Researcher: How does the starting nanobody sit on its target, a DUF3768 domain-containing protein from an uncultured Tateyamaria species?

Target: MPDKATQIIQDANDRFRRGEPGILGQIVLTLGIAGTLEETGGAPLDVIAIVQAFDTFTEDDGPYGTHEFGSFQFAGEACFWKIDLYDNRLECGSPEATDLSKTTRVLTIMLASEY

Starting design: DVQLVESGGGLVQPGGSLRLSCAASGRISSNYGMGWFRQAPGKEREFVVAILKGRVSSDAVSLEGRFTISRDNAKNTVYLQINSLRPEDTAVYYCASLTRVIFNGGRLNYVADYWGQGTLVTVSS

Backbone model:
């Protein structure tokens, strides 16, 4: 069983990725993703919805079990998403990853070639 | 360090056209996008158009397709073609190197690293 801290972080990551309220964070699209949307006439919500629905975690996607990384396909391209945990000023890593009040998440969606 | 230098601004009559140039010096990664922004007197700087990856061109929908971006990789130069100019297009136009996009409130906000000094476009009545 993952320890309690891992379960707390995993739950917050899943809730944030799914777009649930009450979790501080922002969504970042790389230029590769933004360019793909421009080329295909897609909307940002098209790619975000795929990430929100993601449920196929493997050991390659996250060795710590926190649901912080995943791979998927979009518009014929191999893509990744990841969540990084920062302090509330987005300057440093979170001072306490299990404390939502001190943690701001950044969900980044990218092409695999950008990783 | 990267330096961006805009040129091609000037005085034009309504309905006219201009082509702005942005020459880049220094090392710009092939993964950078390039964009044009403008700032009218007393207003915040606003996004105009970007070229994000490879040779792909894009327009801001709010500008009715009157603004077209292109890139000449051999000259390390980005162009902005401005057609059907209107008095409200009067602004200082800035070239910028782009790094990422933040999705917030249903909108894309482009994040820039380096900015040019700007070139003034004046559309007279």
């Amino acid at each position: 069983m993952p320890d309690k801290a891992t379960q707390i972080i995993q739950d917050a990551n899943d809730r944030f990725r799914r777009g649930e309220p009450g979790i501080l964070g922002q969504i970042v699209l790389t230029l590769g993703i933004a360019g793909t949307l421009e080329e295909t006439g897609g909307a940002p919500l098209d790619v975000i919805a795929i990430v929100q629905a993601f449920d196929t975690f493997t050991e390659d996607d996250g060795p710590y079990g926190t649901h912080e990384f995943g791979s998927f396909q979009f518009a014929g391209e191999a893509c990744f998403w990841k969540i990084d945990l920062y302090d509330n000023r987005l300057e440093c890593g979170s001072p306490e990853a299990t404390d939502l009040s001190k943690t701001t998440r950044v969900l980044t969606i990218m092409l695999a070639s950008e990783y | 360090d990267v330096q961006l230098v805009e040129s091609g601004g000037g005085l034009v009559q309504p309905g006219g056209s201009l082509r702005l140039s942005c020459a880049a010096s220094g090392r710009i990664s092939s993964n950078y996008g390039m964009g044009w922004f403008r700032q009218a007197p007393g207003k915040e700087r606003e996004f105009v158009v970007a070229i994000l990856k490879g040779r792909v061109s894009s327009d801001a929908v709010s500008l009715e397709g009157r603004f077209t971006i292109s890139r000449d990789n051999a000259k390390n130069t980005v162009y902005l073609q401005i057609n059907s100019l209107r008095p409200e297009d009067t602004a200082v136009y800035y070239c910028a190197s782009l790094t990422r996009v933040i999705f917030n409130g249903g909108r894309l906000n482009y994040v820039a690293d380096y900015w040019g000094q700007g070139t003034l476009v004046t559309v007279s009545s």

Modeller: All structures and binding effects here come from computation, not measurement. Numbering is sequential along each chain, without an antibody scheme. CDR3 lies along a target strand, its Val101 and Phe103 making backbone hydrogen bonds with target Leu29 and Ile27. The Phe103 ring nestles against target Ile27, Pro44, Leu45 and Ile48. Binder Leu98, Arg100 and Leu108 meet target Leu31, Val28 and Pro44 respectively, while Leu52 in CDR2 rests on helical target Ala34.

Researcher: Judge the Y32N, L52I, R100G, N104L mutant: does binding drop?

Modeller: Yes, it is predicted to drop. Glycine at 100 gives up the packing on target Val28, and Ile52 only grazes the helix where leucine rested. Either loss could matter. Binder positions 32 and 104 make little or no contact before or after.

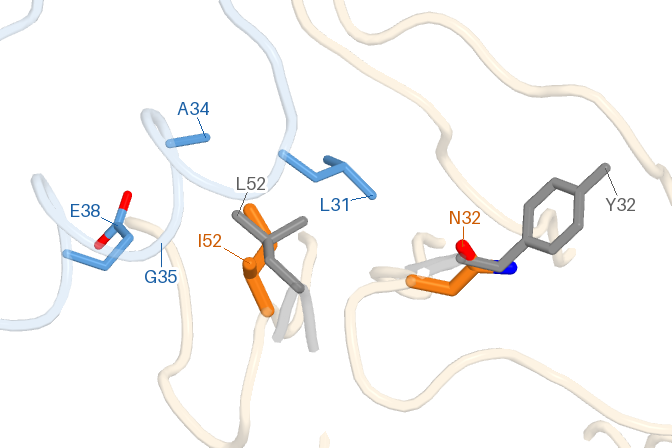
L52I and Y32N near target Leu31, Ala34 and Gly35, with old side chains gray, new ones orange and target residues blue. The close-ups each come from a single predicted structure, whose polar contacts are dashed; only those that persist from model to model count as bonds in the text.

Researcher: Predict the consequence of R55I with F103Y.

Modeller: Probably stronger engagement, making this the running best. In CDR2, Arg55 had no stable contact, whereas isoleucine lies against target Gly35, Glu38 and Glu39, plausibly using the glutamates' hydrocarbon stems. Tyr103 keeps the backbone bond and most ring contacts, apart from target Leu45. The two substitutions cannot be credited separately.

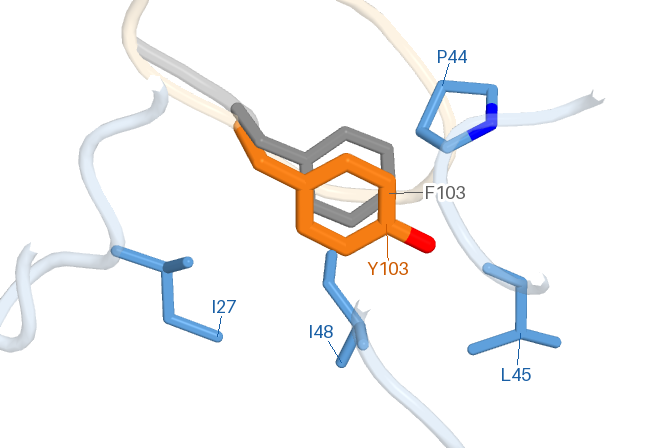
F103Y beside target Ile27, Pro44, Leu45 and Ile48.

Researcher: Does the L52M, S57R mutant bind less or more avidly than the running best?

Modeller: Far less avidly, by prediction. Met52 adds target Leu31 to its Ala34 contact, and Arg57 forms a salt bridge with target Glu38, which serine only brushed. These added contacts do not explain the loss.

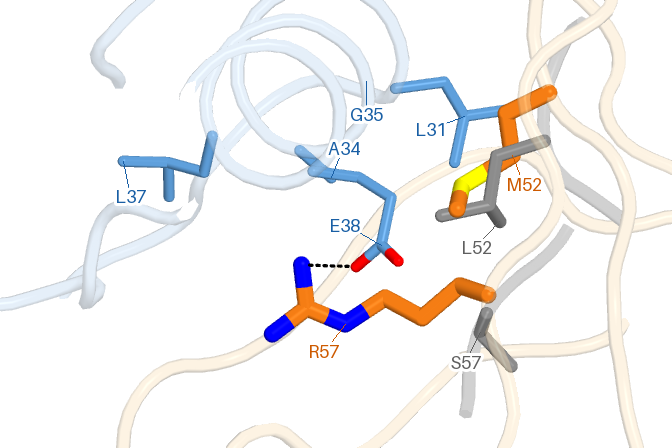
L52M and S57R near target Leu31, Ala34 and Glu38.

Researcher: Does binding drop with T99N and Y103T?

Modeller: Yes, the predicted drop is steep, and no reliable pose emerges. Binder Thr99 only skimmed target Leu31, but Tyr103 covered a hydrophobic patch. Threonine's inability to replace that ring is the likelier cause.

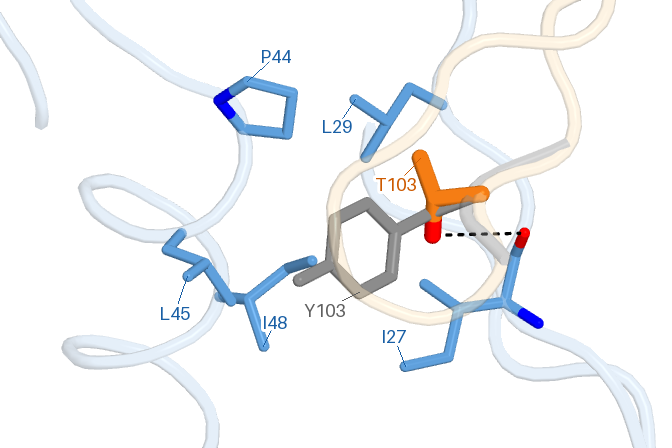
Y103T with target Ile27, Pro44, Leu45 and Ile48.

Researcher: What do you expect from V56T, S57A, T99K and R100N together?

Modeller: Probably stronger engagement, so all four enter the running best. Asn100 rests on target Val28 as arginine did, Lys99 still only skims target Leu31, and neither Thr56 nor Ala57 holds a stable contact. The contacts leave this gain unexplained.

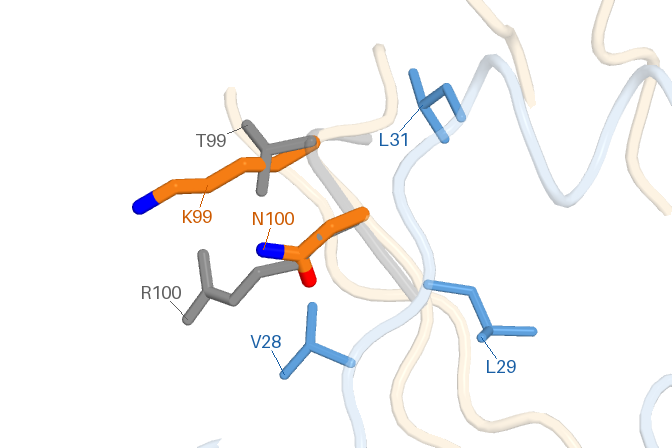
R100N and T99K near target Val28, Leu29 and Leu31.

Researcher: Is the V101F, Y103L mutant less or more avid?

Modeller: Much less avid in the prediction, with no dependable placement. Both binder positions made backbone bonds to the target strand. Phenylalanine may crowd that pairing at 101, while leucine may cover the patch under 103 less well than a flat ring.

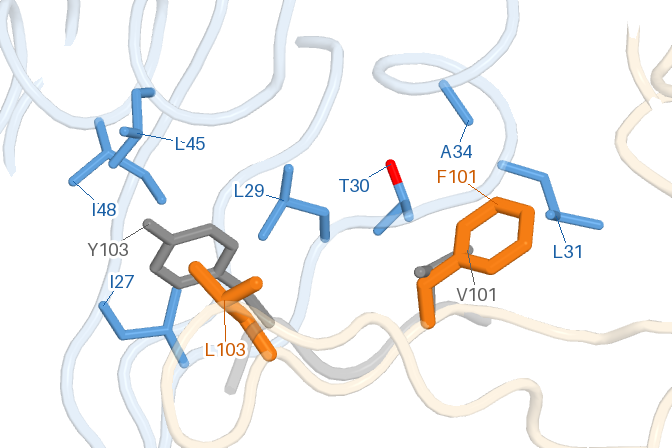
V101F and Y103L beside target Ile27, Leu29 and Ile48.

Researcher: Judge A50S, K99I and Y103N: does binding fall?

Modeller: Yes, it is predicted to fall sharply, and the pose becomes uncertain. Binder Ala50 and Lys99 had little or no contact, so suspicion rests on swapping Tyr103 for a small polar amide against hydrophobic target residues.

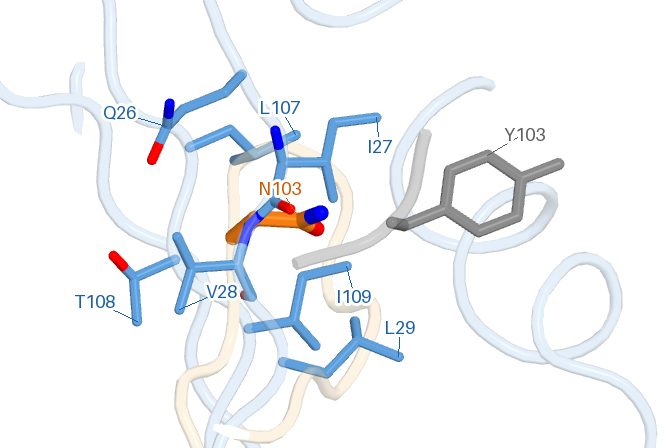
Y103N, laid onto the earlier design's pose, near target Gln26, Ile27 and Val28.

Researcher: Predict the effect of L52G with L98Y.

Modeller: Probably much weaker engagement. Gly52 loses leucine's packing on target Ala34 and Gly35, while Tyr98 stays on target Leu31. Binder Lys53 shifts from Gly35 to Leu31, and Lys99 gains a backbone bond to Leu31. That suggests a rearranged fit that fails to make up for the missing side chain.

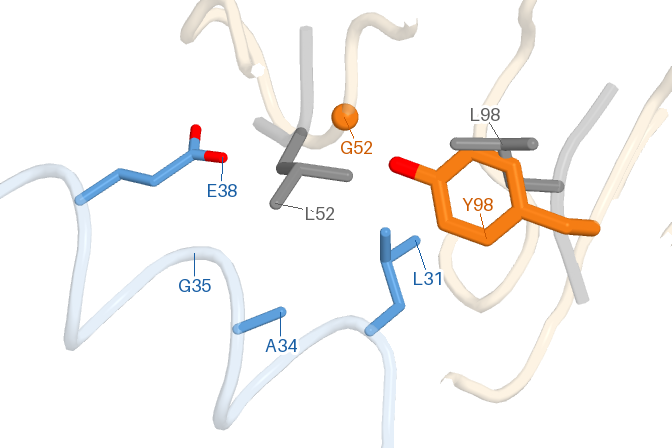
L52G and L98Y around target Leu31, Ala34 and Gly35.

Researcher: Does the Y32D, L52I, V101A mutant bind less or more avidly?

Modeller: More avidly, by prediction, and it becomes the running best. Ala101 keeps its backbone bond to target Leu29, and binder Leu108 now reaches Leu29 too, perhaps using room that valine vacated. Asp32 in CDR1 and Ile52 touch the target only lightly. L52I also appeared in a weaker mutant, so its own effect is unclear.

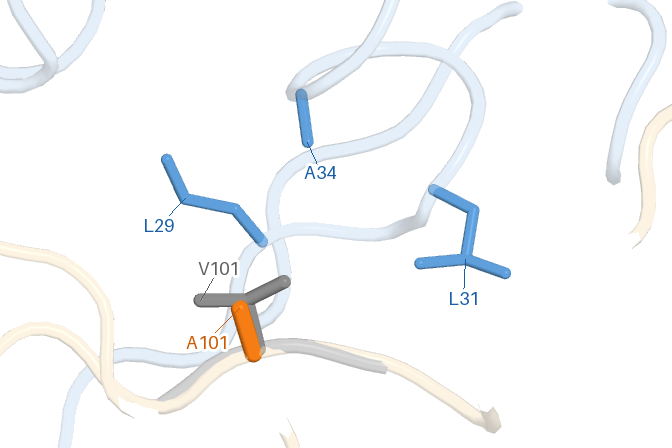
V101A beside target Leu29, Leu31 and Ala34.

Researcher: Does binding decline with G33I, A101Y and I102N?

Modeller: Yes, a large decline is predicted, without a trustworthy pose. Binder Gly33 grazed target Leu31, Ala101 paired with target Leu29, and Ile102 lay on target Gln26. Added bulk at 33 or 101 could obstruct the approach, though nothing isolates either.

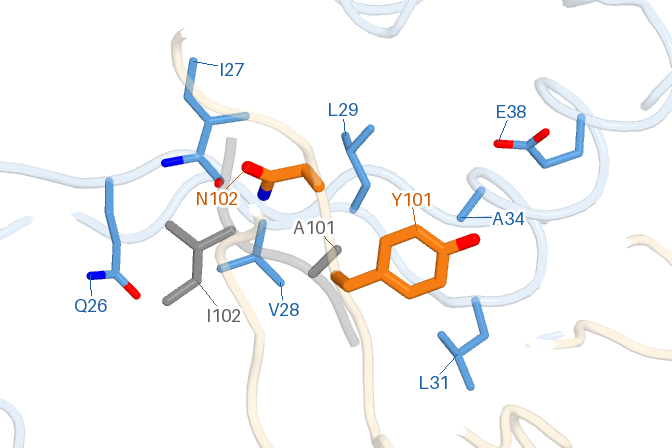
A101Y and I102N, laid onto the earlier design's pose, near target Gln26, Leu29 and Ala34.

Researcher: What should follow from D32N, I52S, I55R and Y110F?

Modeller: Probably far weaker engagement. Arg55 gains a hydrogen bond to target Thr36 and salt bridges to target Glu39 and Glu77, and binder Ser58 bonds to Glu38. Ser52 and Phe110 contact target Leu31, while Asn32 drifts clear of it. However, binder Lys53 and Ala57 lose their packing on the helix, so the polar gains may cost CDR2 its close fit.

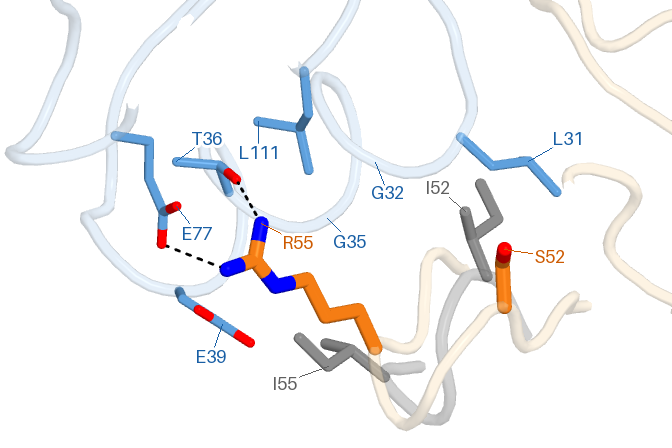
I55R and I52S near target Leu31, Thr36, Glu39 and Glu77, with the old binder laid onto the new pose.

Researcher: Is the K53V, A101L, I102V, Y103G mutant less or more avid?

Modeller: Far less avid, as modelled, and it cannot be placed with confidence. Three consecutive binder residues along the target strand change, and so does Lys53, which rested on target Gly35. Removing the ring at 103 and enlarging 101 are both plausible causes.

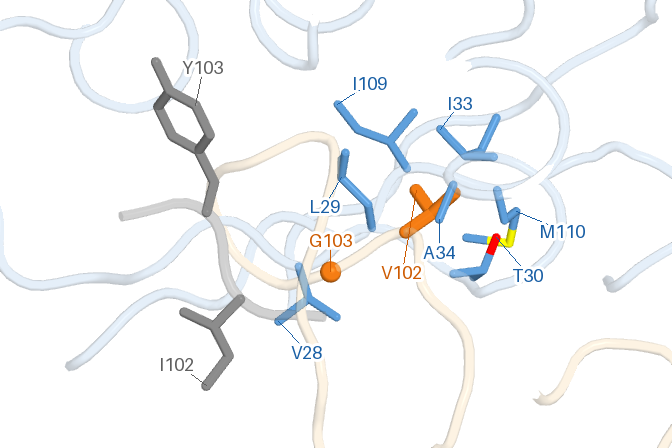
Y103G and I102V, laid onto the earlier design's pose, near target Val28, Leu29 and Thr30.

Researcher: Judge T56V with N100L: does binding drop?

Modeller: No, it is predicted to hold about steady, and the running best stays. Leu100 sits on target Val28 as asparagine did. Val56, like threonine, just brushes target Glu38, although binder Ala57 loses the packing it had acquired there. Extra hydrophobicity brings no evident gain.

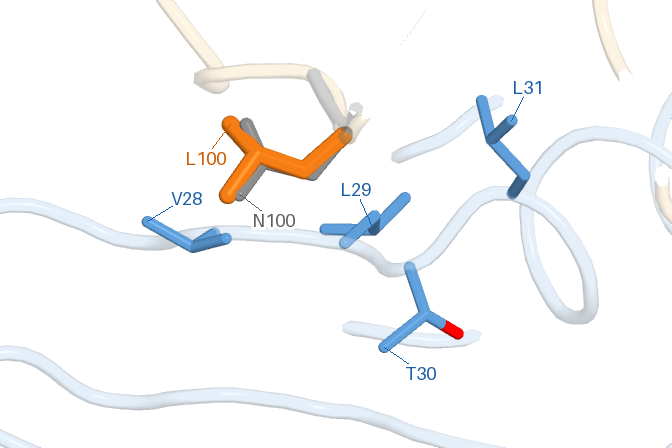
N100L beside target Val28, Leu29 and Thr30.

Researcher: Predict the consequence of N100W, G106L and Y110L.

Modeller: Probably much weaker engagement. Trp100 still meets target Val28, but Leu110 loses tyrosine's contact with target Leu31, and Leu106 loses glycine's slight touch on target Pro44. The missing ring may matter, as may stiffening CDR3 by replacing a glycine.

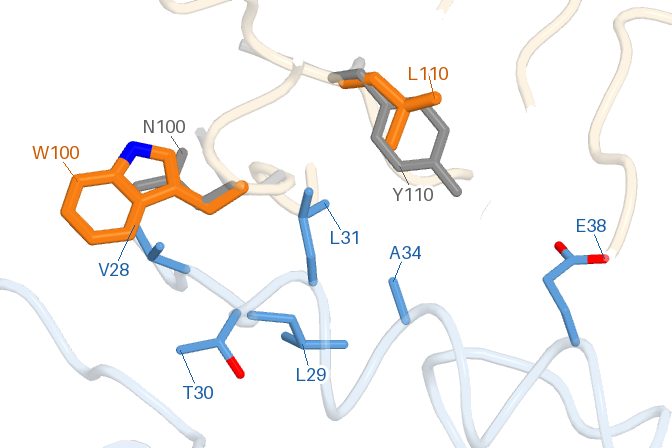
N100W and Y110L near target Val28, Leu31 and Ala34.

Researcher: Does the G33P, I55K, Y110F mutant bind less or more avidly?

Modeller: Less avidly, by prediction. Pro33 presses closer on target Leu31 than glycine did, and Phe110 adds target Ala34. Lys55 keeps target Glu38 but loses Glu39, forming no salt bridge despite its charge. That loss, or proline constraining CDR1, could be responsible.

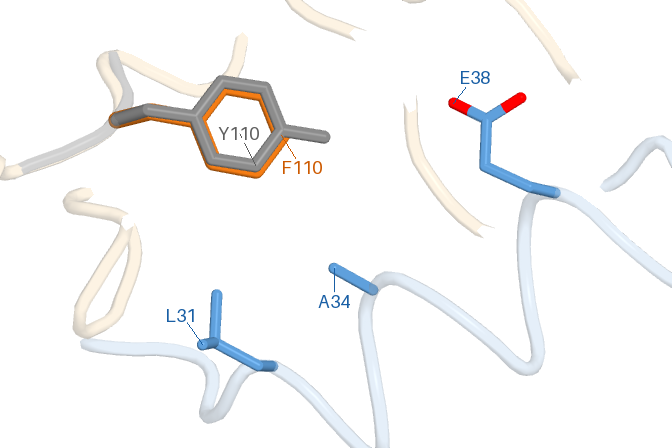
Y110F beside target Leu31, Ala34 and Glu38.

Researcher: Does binding drop with K53H, A57N and K99W?

Modeller: Yes, the computed drop is large. His53 contacts target Gly32 instead of Gly35, and Asn57 only grazes target Glu38, where alanine sat snugly. Trp99 reaches target Leu31 no better than lysine. A poorer fit of CDR2 on the helix is a reasonable inference.

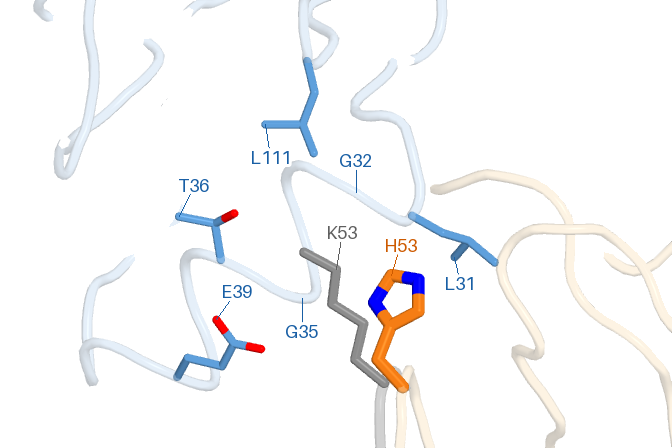
K53H near target Gly32, Gly35 and Glu39.

Researcher: What do you predict for I102R with L108T?

Modeller: Probably weaker engagement. Arg102 keeps the packing on target Gln26 and adds a hydrogen bond. The smaller, more polar Thr108 leaves target Leu29 and scarcely reaches Pro44. The lost hydrophobic cover may outweigh the new bond.

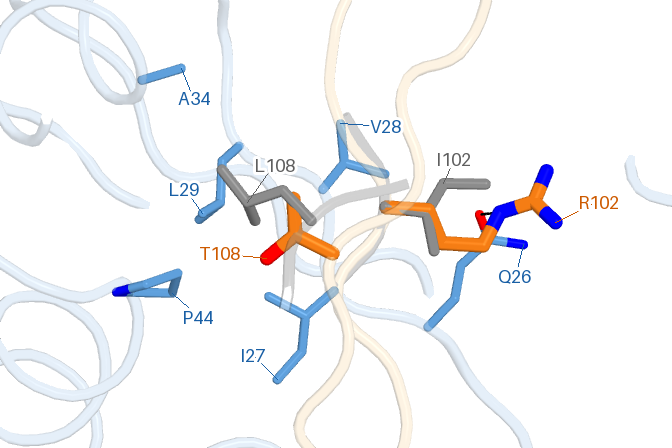
I102R and L108T near target Gln26, Leu29 and Pro44.

Researcher: Is the L98I, Y103W, L108F mutant less or more avid?

Modeller: Far less avid, according to the prediction. All three keep their target partners, and Trp103 adds Leu45. Binder Ile52 also settles on target Leu31, and Tyr110 bonds to target Glu38. The contacts do not account for the loss, though two enlarged side chains might crowd each other around target Pro44.

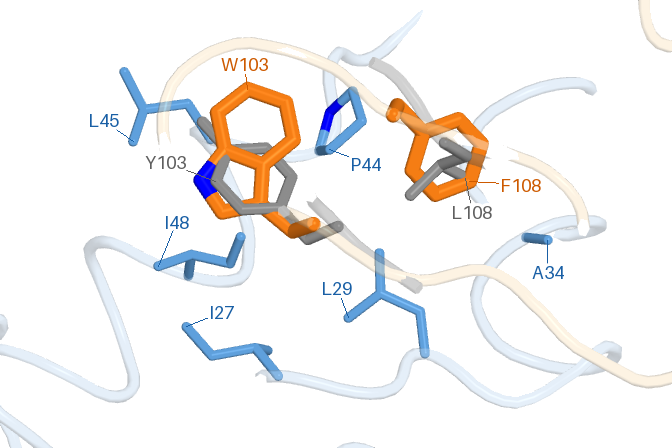
Y103W and L108F around target Ile27, Leu29, Pro44 and Leu45.

Researcher: Judge K53H, N100H, Y103D and L108Y: does binding fall?

Modeller: Yes, it is predicted to fall heavily, leaving no credible pose. All four binder positions had packed against the target. Aspartate at 103 would bring a charge to the hydrophobic patch, a likely problem, but the other substitutions may contribute.

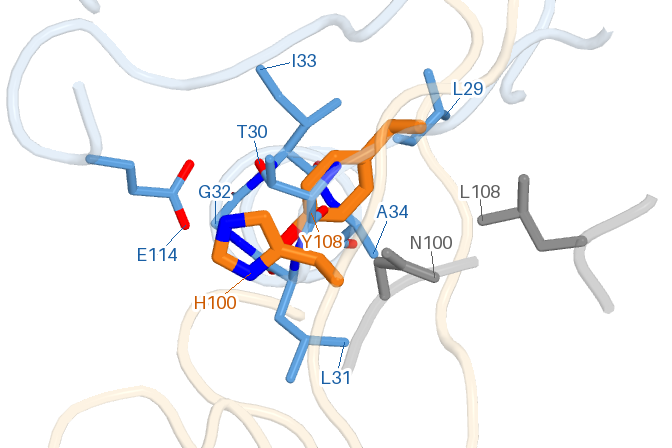
L108Y and N100H, laid onto the earlier design's pose, near target Leu29, Thr30 and Leu31.

Researcher: Which design is best overall?

Modeller: The one carrying Y32D, L52I, R55I, V56T, S57A, T99K, R100N, V101A and F103Y. It is predicted to bind far better than the start, with a confidently modelled interface.

Its sequence: DVQLVESGGGLVQPGGSLRLSCAASGRISSNDGMGWFRQAPGKEREFVVAIIKGITASDAVSLEGRFTISRDNAKNTVYLQINSLRPEDTAVYYCASLKNAIYNGGRLNYVADYWGQGTLVTVSS

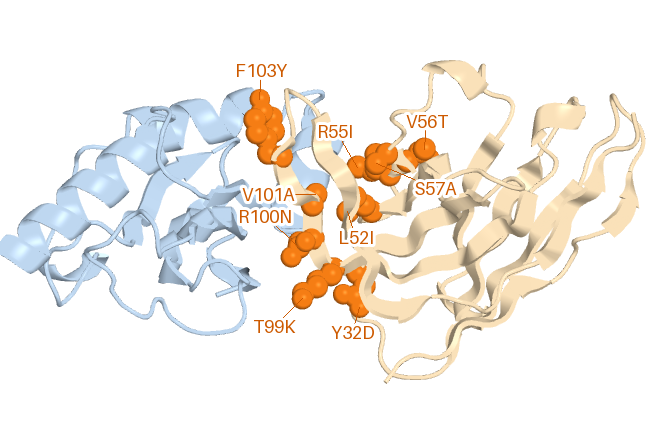
The whole final complex, with the target pale blue, the binder pale orange and side chains that differ from the start as orange spheres.

Researcher: What does this target want from a binder?

Modeller: The predictions favor a CDR3 paired with the target strand through the backbones of binder positions 101 and 103. They favor a small residue at 101, alanine or valine, and tyrosine or phenylalanine at 103 against target Ile27, Pro44 and Ile48. Around these, they favor binder Ile102 on target Gln26, Leu108 on target Leu29 and Pro44, and Leu98 and Tyr110 on target Leu31. Position 100, over target Val28, accommodates asparagine or leucine. In CDR2, they favor Lys53, Ile55 and Ala57 lying close on the helix at target Gly35, Glu38 and Glu39.

Avoid bulk at 101 and non-aromatic residues at 103, since every such mutant lacks a reliable pose. Be wary of shrinking 52 or 108, or of adding positive charges at 55 or 57 to reach the target's glutamates: even mutants that gain salt bridges there are predicted to bind much more weakly. Because the substitutions come in groups, each single-position preference remains an inference.